Q: The target is a DUF1653 domain-containing protein from the Terrabacteria group, possibly just one domain of it. Its sequence is: MQELQIGRVYRHFKGDYYLVEGLAHDSESGVPCVIYRKLYGDGGLWVRPLEMFLSRVDREKYPEVRQEYRFQLQEIASVAHHGE

The starting minibinder has 63 residues: RRVVDEEQFERLLRIFQQEYELFERNGIPLEEIFEVFRLIFGGQDDLAERFRERMTRFVEERR

Structure prediction before any mutation:
């Protein structure tokens, strides 16, 4: 299971980008939810349960999608490539 | 098409400036932010360099 990276950008498998701004708990159910912002259009704020945000793409439904997770962390090669 | 790119550039720049404290609080290096911006605009190097210049100036002015 992947860990949520606050302050980092994720790509939804449909091609749009989102910035994860934080994690909050539903005050009634206690369910942890991701707070994320659209990096397109009106820049609106959205919320989704953490488990749903971190879930994988259903390969049977979307066999053409190469992305493993529904929201994929965008790792930057220049930052990650430092050791031999 | 260029006009649309300019409006999108300014909007996204404003978002990233507004979120600067979030990036700093979570230890996100500016270099990573620059590269993510480049990804969003499909590798348009001129826009990425403008973003780098504008964001660097923004950070320096806040000191």

What is the site like?

A: The target offers strand residues, including G7, R8, V9, Y17, L19, E21 and R37, along with loop residues such as I6, L39, Y40 and Q74, and helical I76. The binder meets them with two helices and their connecting loop. Every structure and binding outcome here is predicted, not measured.

Q: Each candidate alters the binder and is compared with the working design, the best so far. Predict the direction in which I15→V/I28→Q shifts affinity.

A: Downward; affinity likely drops sharply, and no reliable complex emerges. In the starting binder, I15 on the first helix only grazes the target around R37 and L39, while loop residue I28 rests against target G7 and R8. Polar glutamine may suit that close fit poorly, though the shorter valine could also contribute.

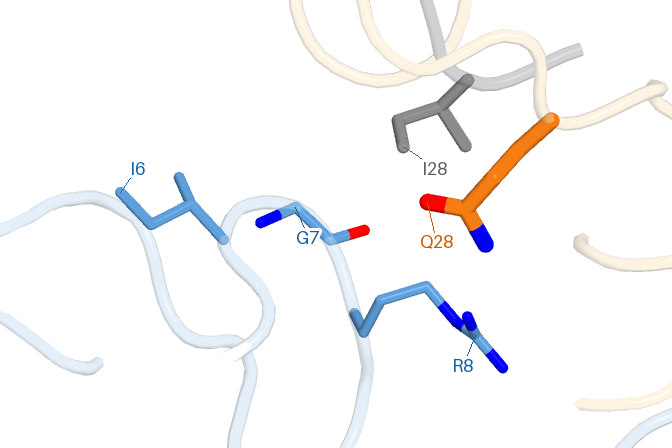
I28→Q beside target I6, G7 and R8, with the old side chain gray, the new one orange and target residues blue. Dashes in these pictures mark polar contacts in a single prediction; the text follows the consensus of the predictions, so the two can differ.

Q: How would binding shift if the binder took on V36→T/I40→N?

A: It would likely weaken greatly, with no dependable docking. Both positions lie on the second helix, where V36 contacts target V9 and I76, and I40 contacts target Y17 and L39. Polar groups would probably shed water against this greasy surface without gaining hydrogen bonds in return.

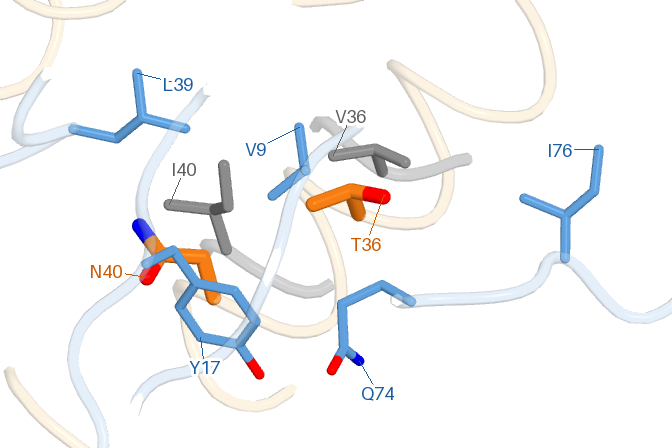
V36→T/I40→N with target V9, Y17, L39, Q74 and I76.

Q: True or false: E19→K/L22→Y makes the binder weaker.

A: True, it is predicted to become weaker. Binder E19, on the first helix, forms a salt bridge with target R37 but sits near the like charge of target E21. Lysine pairs with E21 instead and leaves target L19. Tyrosine at 22 hydrogen-bonds to the target's I6 backbone but gives up leucine's contacts with target L19 and E21. Binder F23 and I40 also lose hydrophobic contacts, so lost packing may outweigh the new polar bonds.

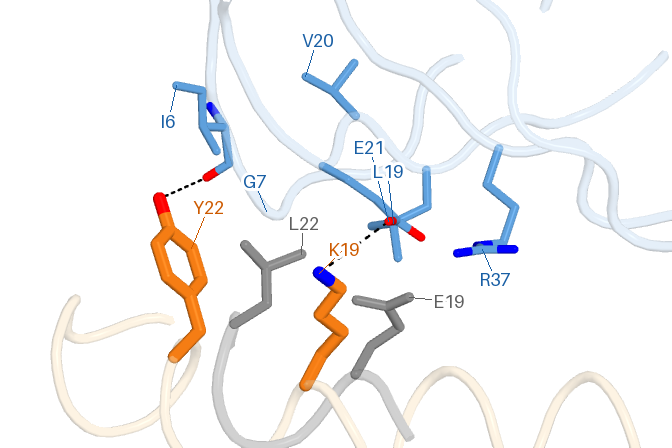
L22→Y/E19→K with target I6, G7, L19, V20, E21 and R37.

Q: Indicate whether I15→P/I40→L raises, lowers or preserves binding.

A: It lowers predicted binding steeply, leaving the binder's placement uncertain. I15 has little contact to lose, but proline lacks the backbone NH that a helix needs and may distort the first helix. Leucine might also fit target Y17 and L39 differently from isoleucine; the two effects can't be separated.

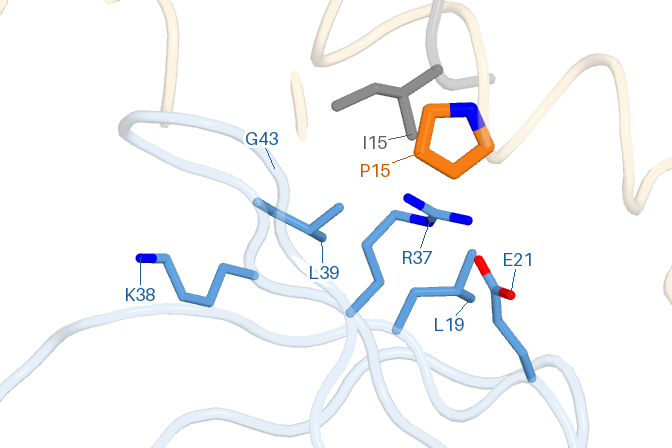
I15→P near target L19, E21, R37, K38, L39 and G43.

Q: What's the binding outcome of E19→S/F23→A/I40→A?

A: A large predicted reduction, without a trustworthy bound arrangement. Serine cannot keep the salt bridge to target R37. The alanines remove the F23 ring, which lies over target G7 and L19, and most of the I40 side chain. Both helices probably lose packing at once.

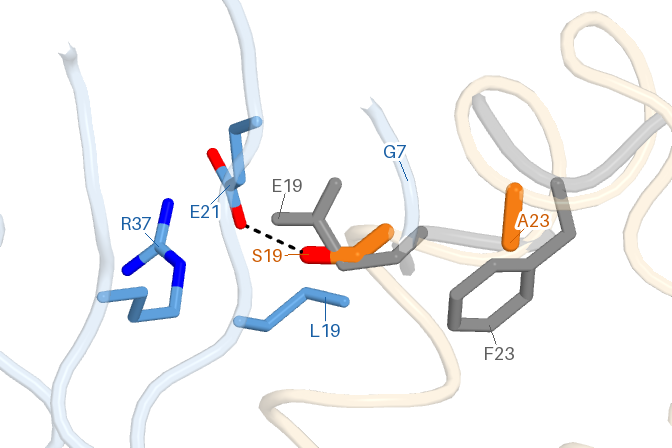
E19→S/F23→A with target G7, L19, E21 and R37.

Q: Is binding enhanced by the L12→Y/L22→A variant?

A: No, it is predicted to be greatly diminished, and the complex is unresolved. On the first helix, L12 leans on target L39, and L22 spans target G7, L19 and E21. Tyrosine may crowd the first spot, while alanine may leave the second underfilled.

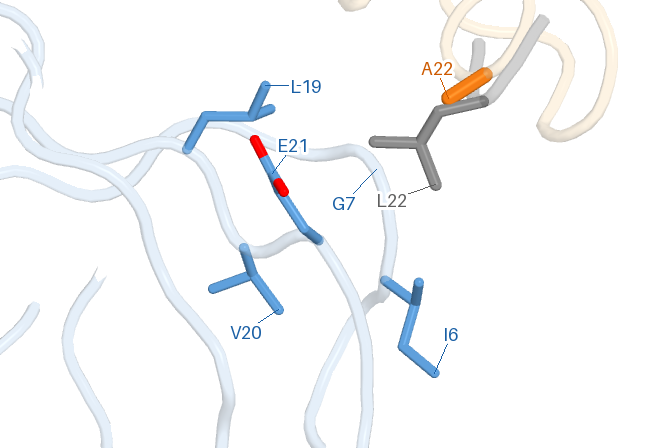
L22→A facing target I6, G7, L19, V20 and E21.

Q: Predict the direction in which F23→A/I40→A shifts affinity.

A: Downward; affinity likely falls a long way, again with no credible docking. Binder E19 is intact this time, so the two alanines suffice for the loss. That suggests nonpolar bulk matters over target G7 and L19, beside target Y17 and L39, or in both places.

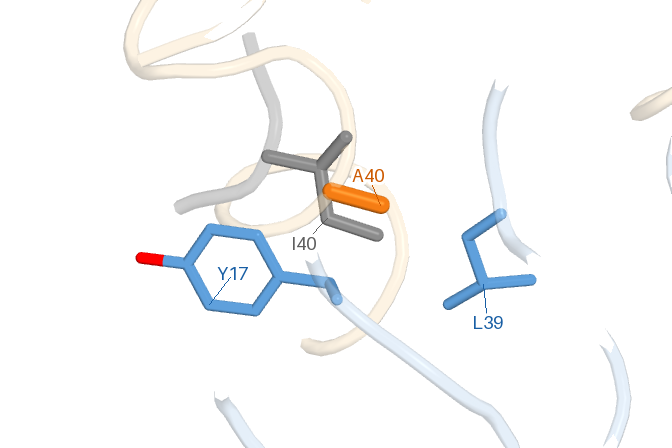
I40→A beside target Y17 and L39.

Q: How would binding shift if the binder took on F23→M/I28→V?

A: It would probably strengthen, and this becomes the working design. Methionine keeps phenylalanine's contacts with target G7 and L19. Valine stays against target R8 but withdraws from G7, as does binder L22. Both replacements remain nonpolar, and a flexible chain beside a smaller neighbor may settle more comfortably, but the contacts alone don't explain the gain.

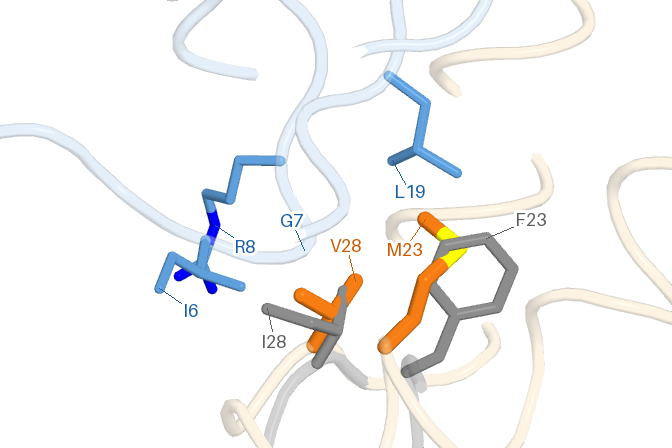
I28→V/F23→M with target I6, G7, R8 and L19.

Q: True or false: N26→F/L39→T makes the binder weaker.

A: True, it is expected to become much weaker. Phenylalanine at the end of the first helix contacts target I6, just as asparagine does. On the second helix, binder L39 reaches target Y17 and Q74, whereas threonine keeps only Y17. Shorter reach and threonine's poorer helix propensity may matter, though these modest contact changes hardly account for the drop.

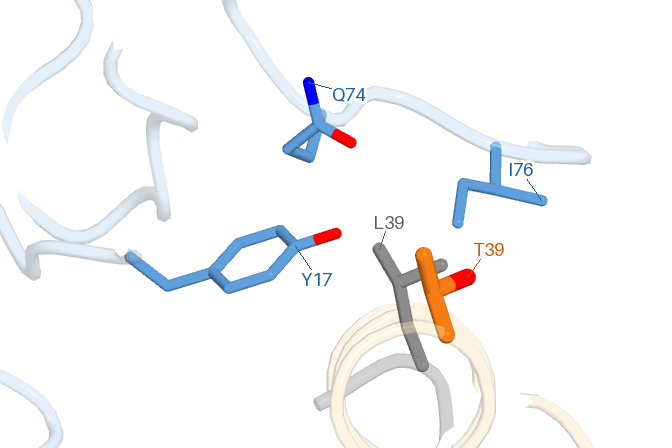
Binder L39→T with target Y17, Q74 and I76.

Q: Indicate whether V4→Y/E31→D raises, lowers or preserves binding.

A: It raises predicted binding, and both replacements carry forward. V4, in the binder's opening loop, has no lasting target contact. Tyrosine there lies against target Y40 and hydrogen-bonds to the target's L39 backbone. Binder R2 also reaches Y40, and binder F16 gains target V9 and L19, although the salt bridge to target R37 is among the contacts lost. Position 31 stays off the target, so tyrosine is the likelier contributor, but it isn't tested alone.

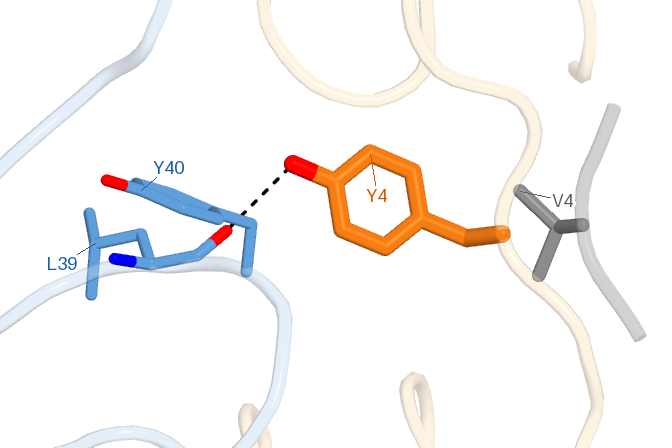
V4→Y next to target L39 and Y40.

Q: What's the binding outcome of M23→N/L39→Y?

A: A steep reduction is predicted. M23 sits snugly on target G7, which asparagine scarcely reaches, and neighboring binder L22 loses target I6 and G7. Binder L39 only skims the target by now, and tyrosine merely brushes target Y17. Glycine has no side chain to offer, so a short polar residue at 23 plausibly leaves that surface poorly covered.

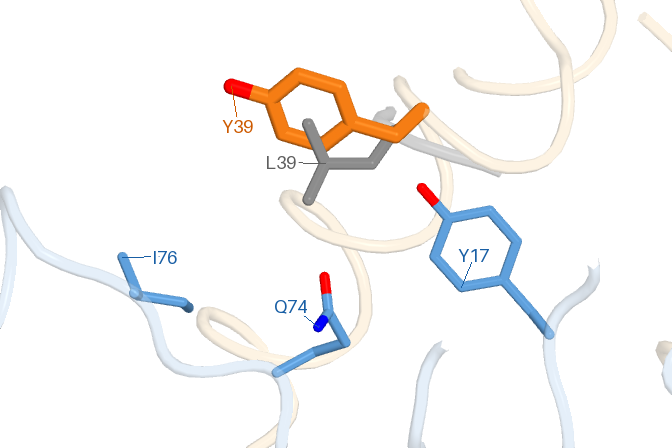
Binder L39→Y near target Y17, Q74 and I76.

Q: Is binding enhanced by the L22→H/V28→D/L39→Q variant?

A: No, the prediction is far poorer, with no settled placement. Binder L22 contacts target I6, G7 and E21, V28 contacts target G7 and R8, and binder L39 is peripheral. All three turn polar. Aspartate might seem a match for R8, but the spot probably calls for nonpolar contact, consistent with the earlier glutamine candidate.

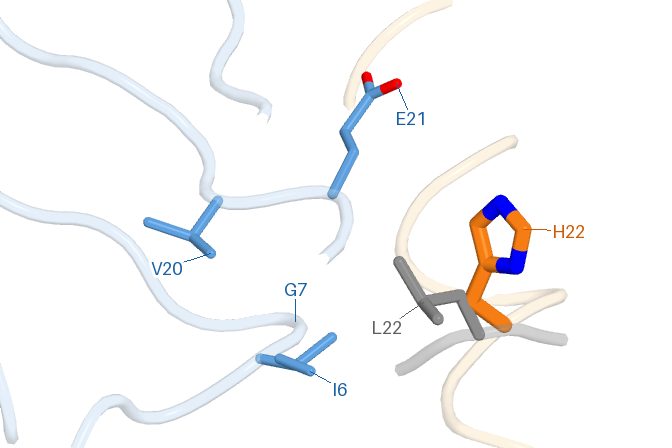
L22→H, with the variant laid onto the earlier design's pose, near target I6, G7, V20 and E21.

Q: Predict the direction in which V36→L/I40→V shifts affinity.

A: Downward; affinity likely drops. Leucine at 36 keeps target V9 and Q74 and adds I76, while valine at 40 still meets target Y17. Elsewhere, contacts are traded: binder M23 regains target L19, for instance, but binder F16 loses target V9 and L22 loses target I6. Even these conservative swaps may reseat the helices, though the contacts give no clear cause.

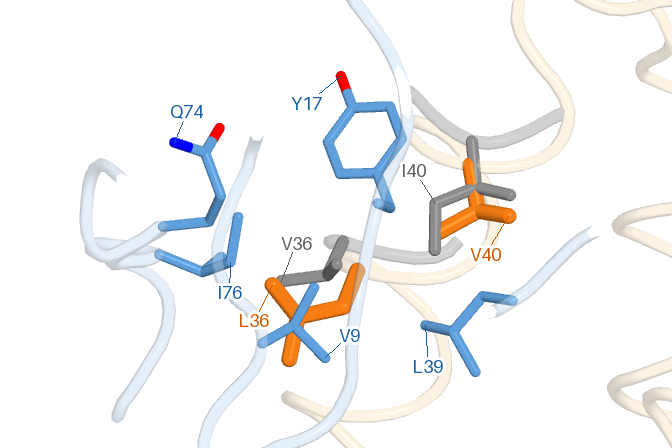
V36→L/I40→V with target V9, Y17, L39, Q74 and I76.

Q: How would binding shift if the binder took on R14→S/E19→N/L39→Y?

A: It would probably strengthen, making this the working design. Binder E19, already without its salt bridge, still sits near negatively charged target E21. Asparagine keeps the contacts with target L19 and E21 and replaces that likely repulsion with a hydrogen bond. Tyrosine at 39 now rests on target I76, and position 14 makes no lasting contact either way. No single replacement can be credited, but this tyrosine is evidently tolerated, which points toward M23→N in the earlier pairing.

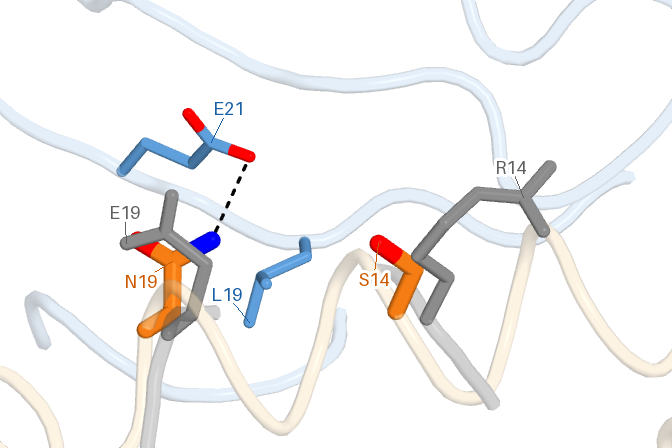
E19→N/R14→S with target L19 and E21.

Q: True or false: N19→E/M23→H makes the binder weaker.

A: True, it is predicted to become far weaker. Glutamate gives up the hydrogen bond to target E21 and restores the like-charge pairing. Histidine stays on target G7 and even hydrogen-bonds to its backbone, but binder F16 loses target V9 and L22 loses target I6. Earlier working designs tolerate glutamate, so a polar ring at 23 probably shares the blame.

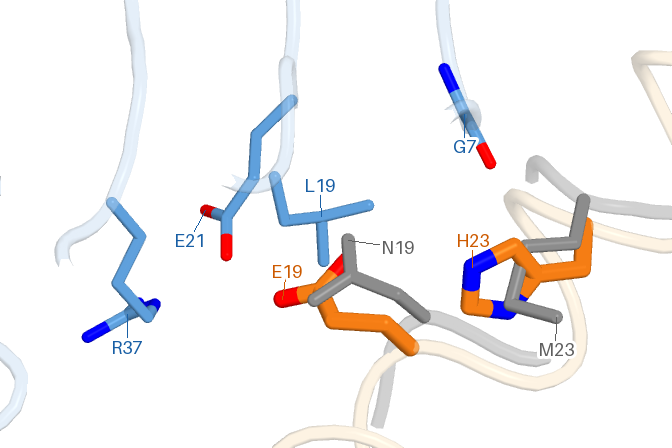
N19→E/M23→H with target G7, L19, E21 and R37.

Q: Indicate whether Q8→L/I33→F/V36→W raises, lowers or preserves binding.

A: It lowers predicted binding greatly. Position 8 on the first helix only grazes the target either way, and position 33 on the second loses its faint contact with target V9. V36 nestles among target V9, Y17, Q74 and I76; tryptophan keeps V9 and Y17 but swaps the others for target L39. Binder Y4 also loses its hydrogen bond to the target backbone. The added bulk may push the binder out of position.

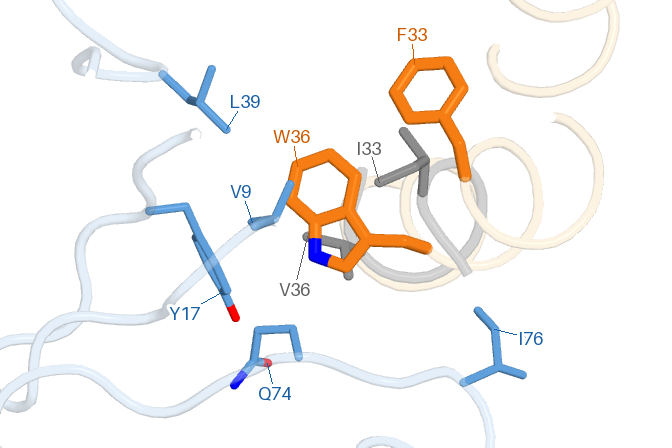
V36→W/I33→F with target V9, Y17, L39, Q74 and I76.

Q: Which design is best overall?

A: The one carrying V4→Y/R14→S/E19→N/F23→M/I28→V/E31→D/L39→Y. It is predicted to bind far better than the start, with a confidently modelled interface. Its sequence is: RRVYDEEQFERLLSIFQQNYELMERNGVPLDEIFEVFRYIFGGQDDLAERFRERMTRFVEERR

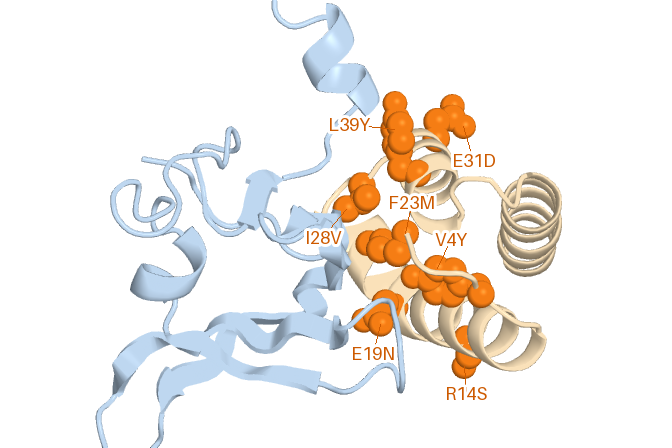
The whole final complex, with the target pale blue, the binder pale orange and side chains that differ from the start as orange spheres.

Q: What does this target want from a binder?

A: The predictions favor a nonpolar face of well-matched size. Binder L12 and F16 cover target L39, with F16 also reaching target V9 and L19. Binder L22, M23 and V28 cover the target stretch from I6 to R8. Binder V36 fits among target V9, Y17, Q74 and I76, with I40 against Y17 and Y39 against I76.

Around that face, they favor a neutral hydrogen-bonding residue at binder position 19, opposite target E21, and tyrosine at 4, bonding to the target's L39 backbone. The final model also has salt bridges from binder R2 to target D16 and from binder E32 to target R8.

They disfavor polar residues at binder positions 22, 23 and 28, trimming 22, 23 or 40 to alanine, proline within the first helix, and every tested departure from V36 and I40. Because the replacements come in groups, these preferences are inferences, and a new hydrogen bond alone does not guarantee better predicted binding.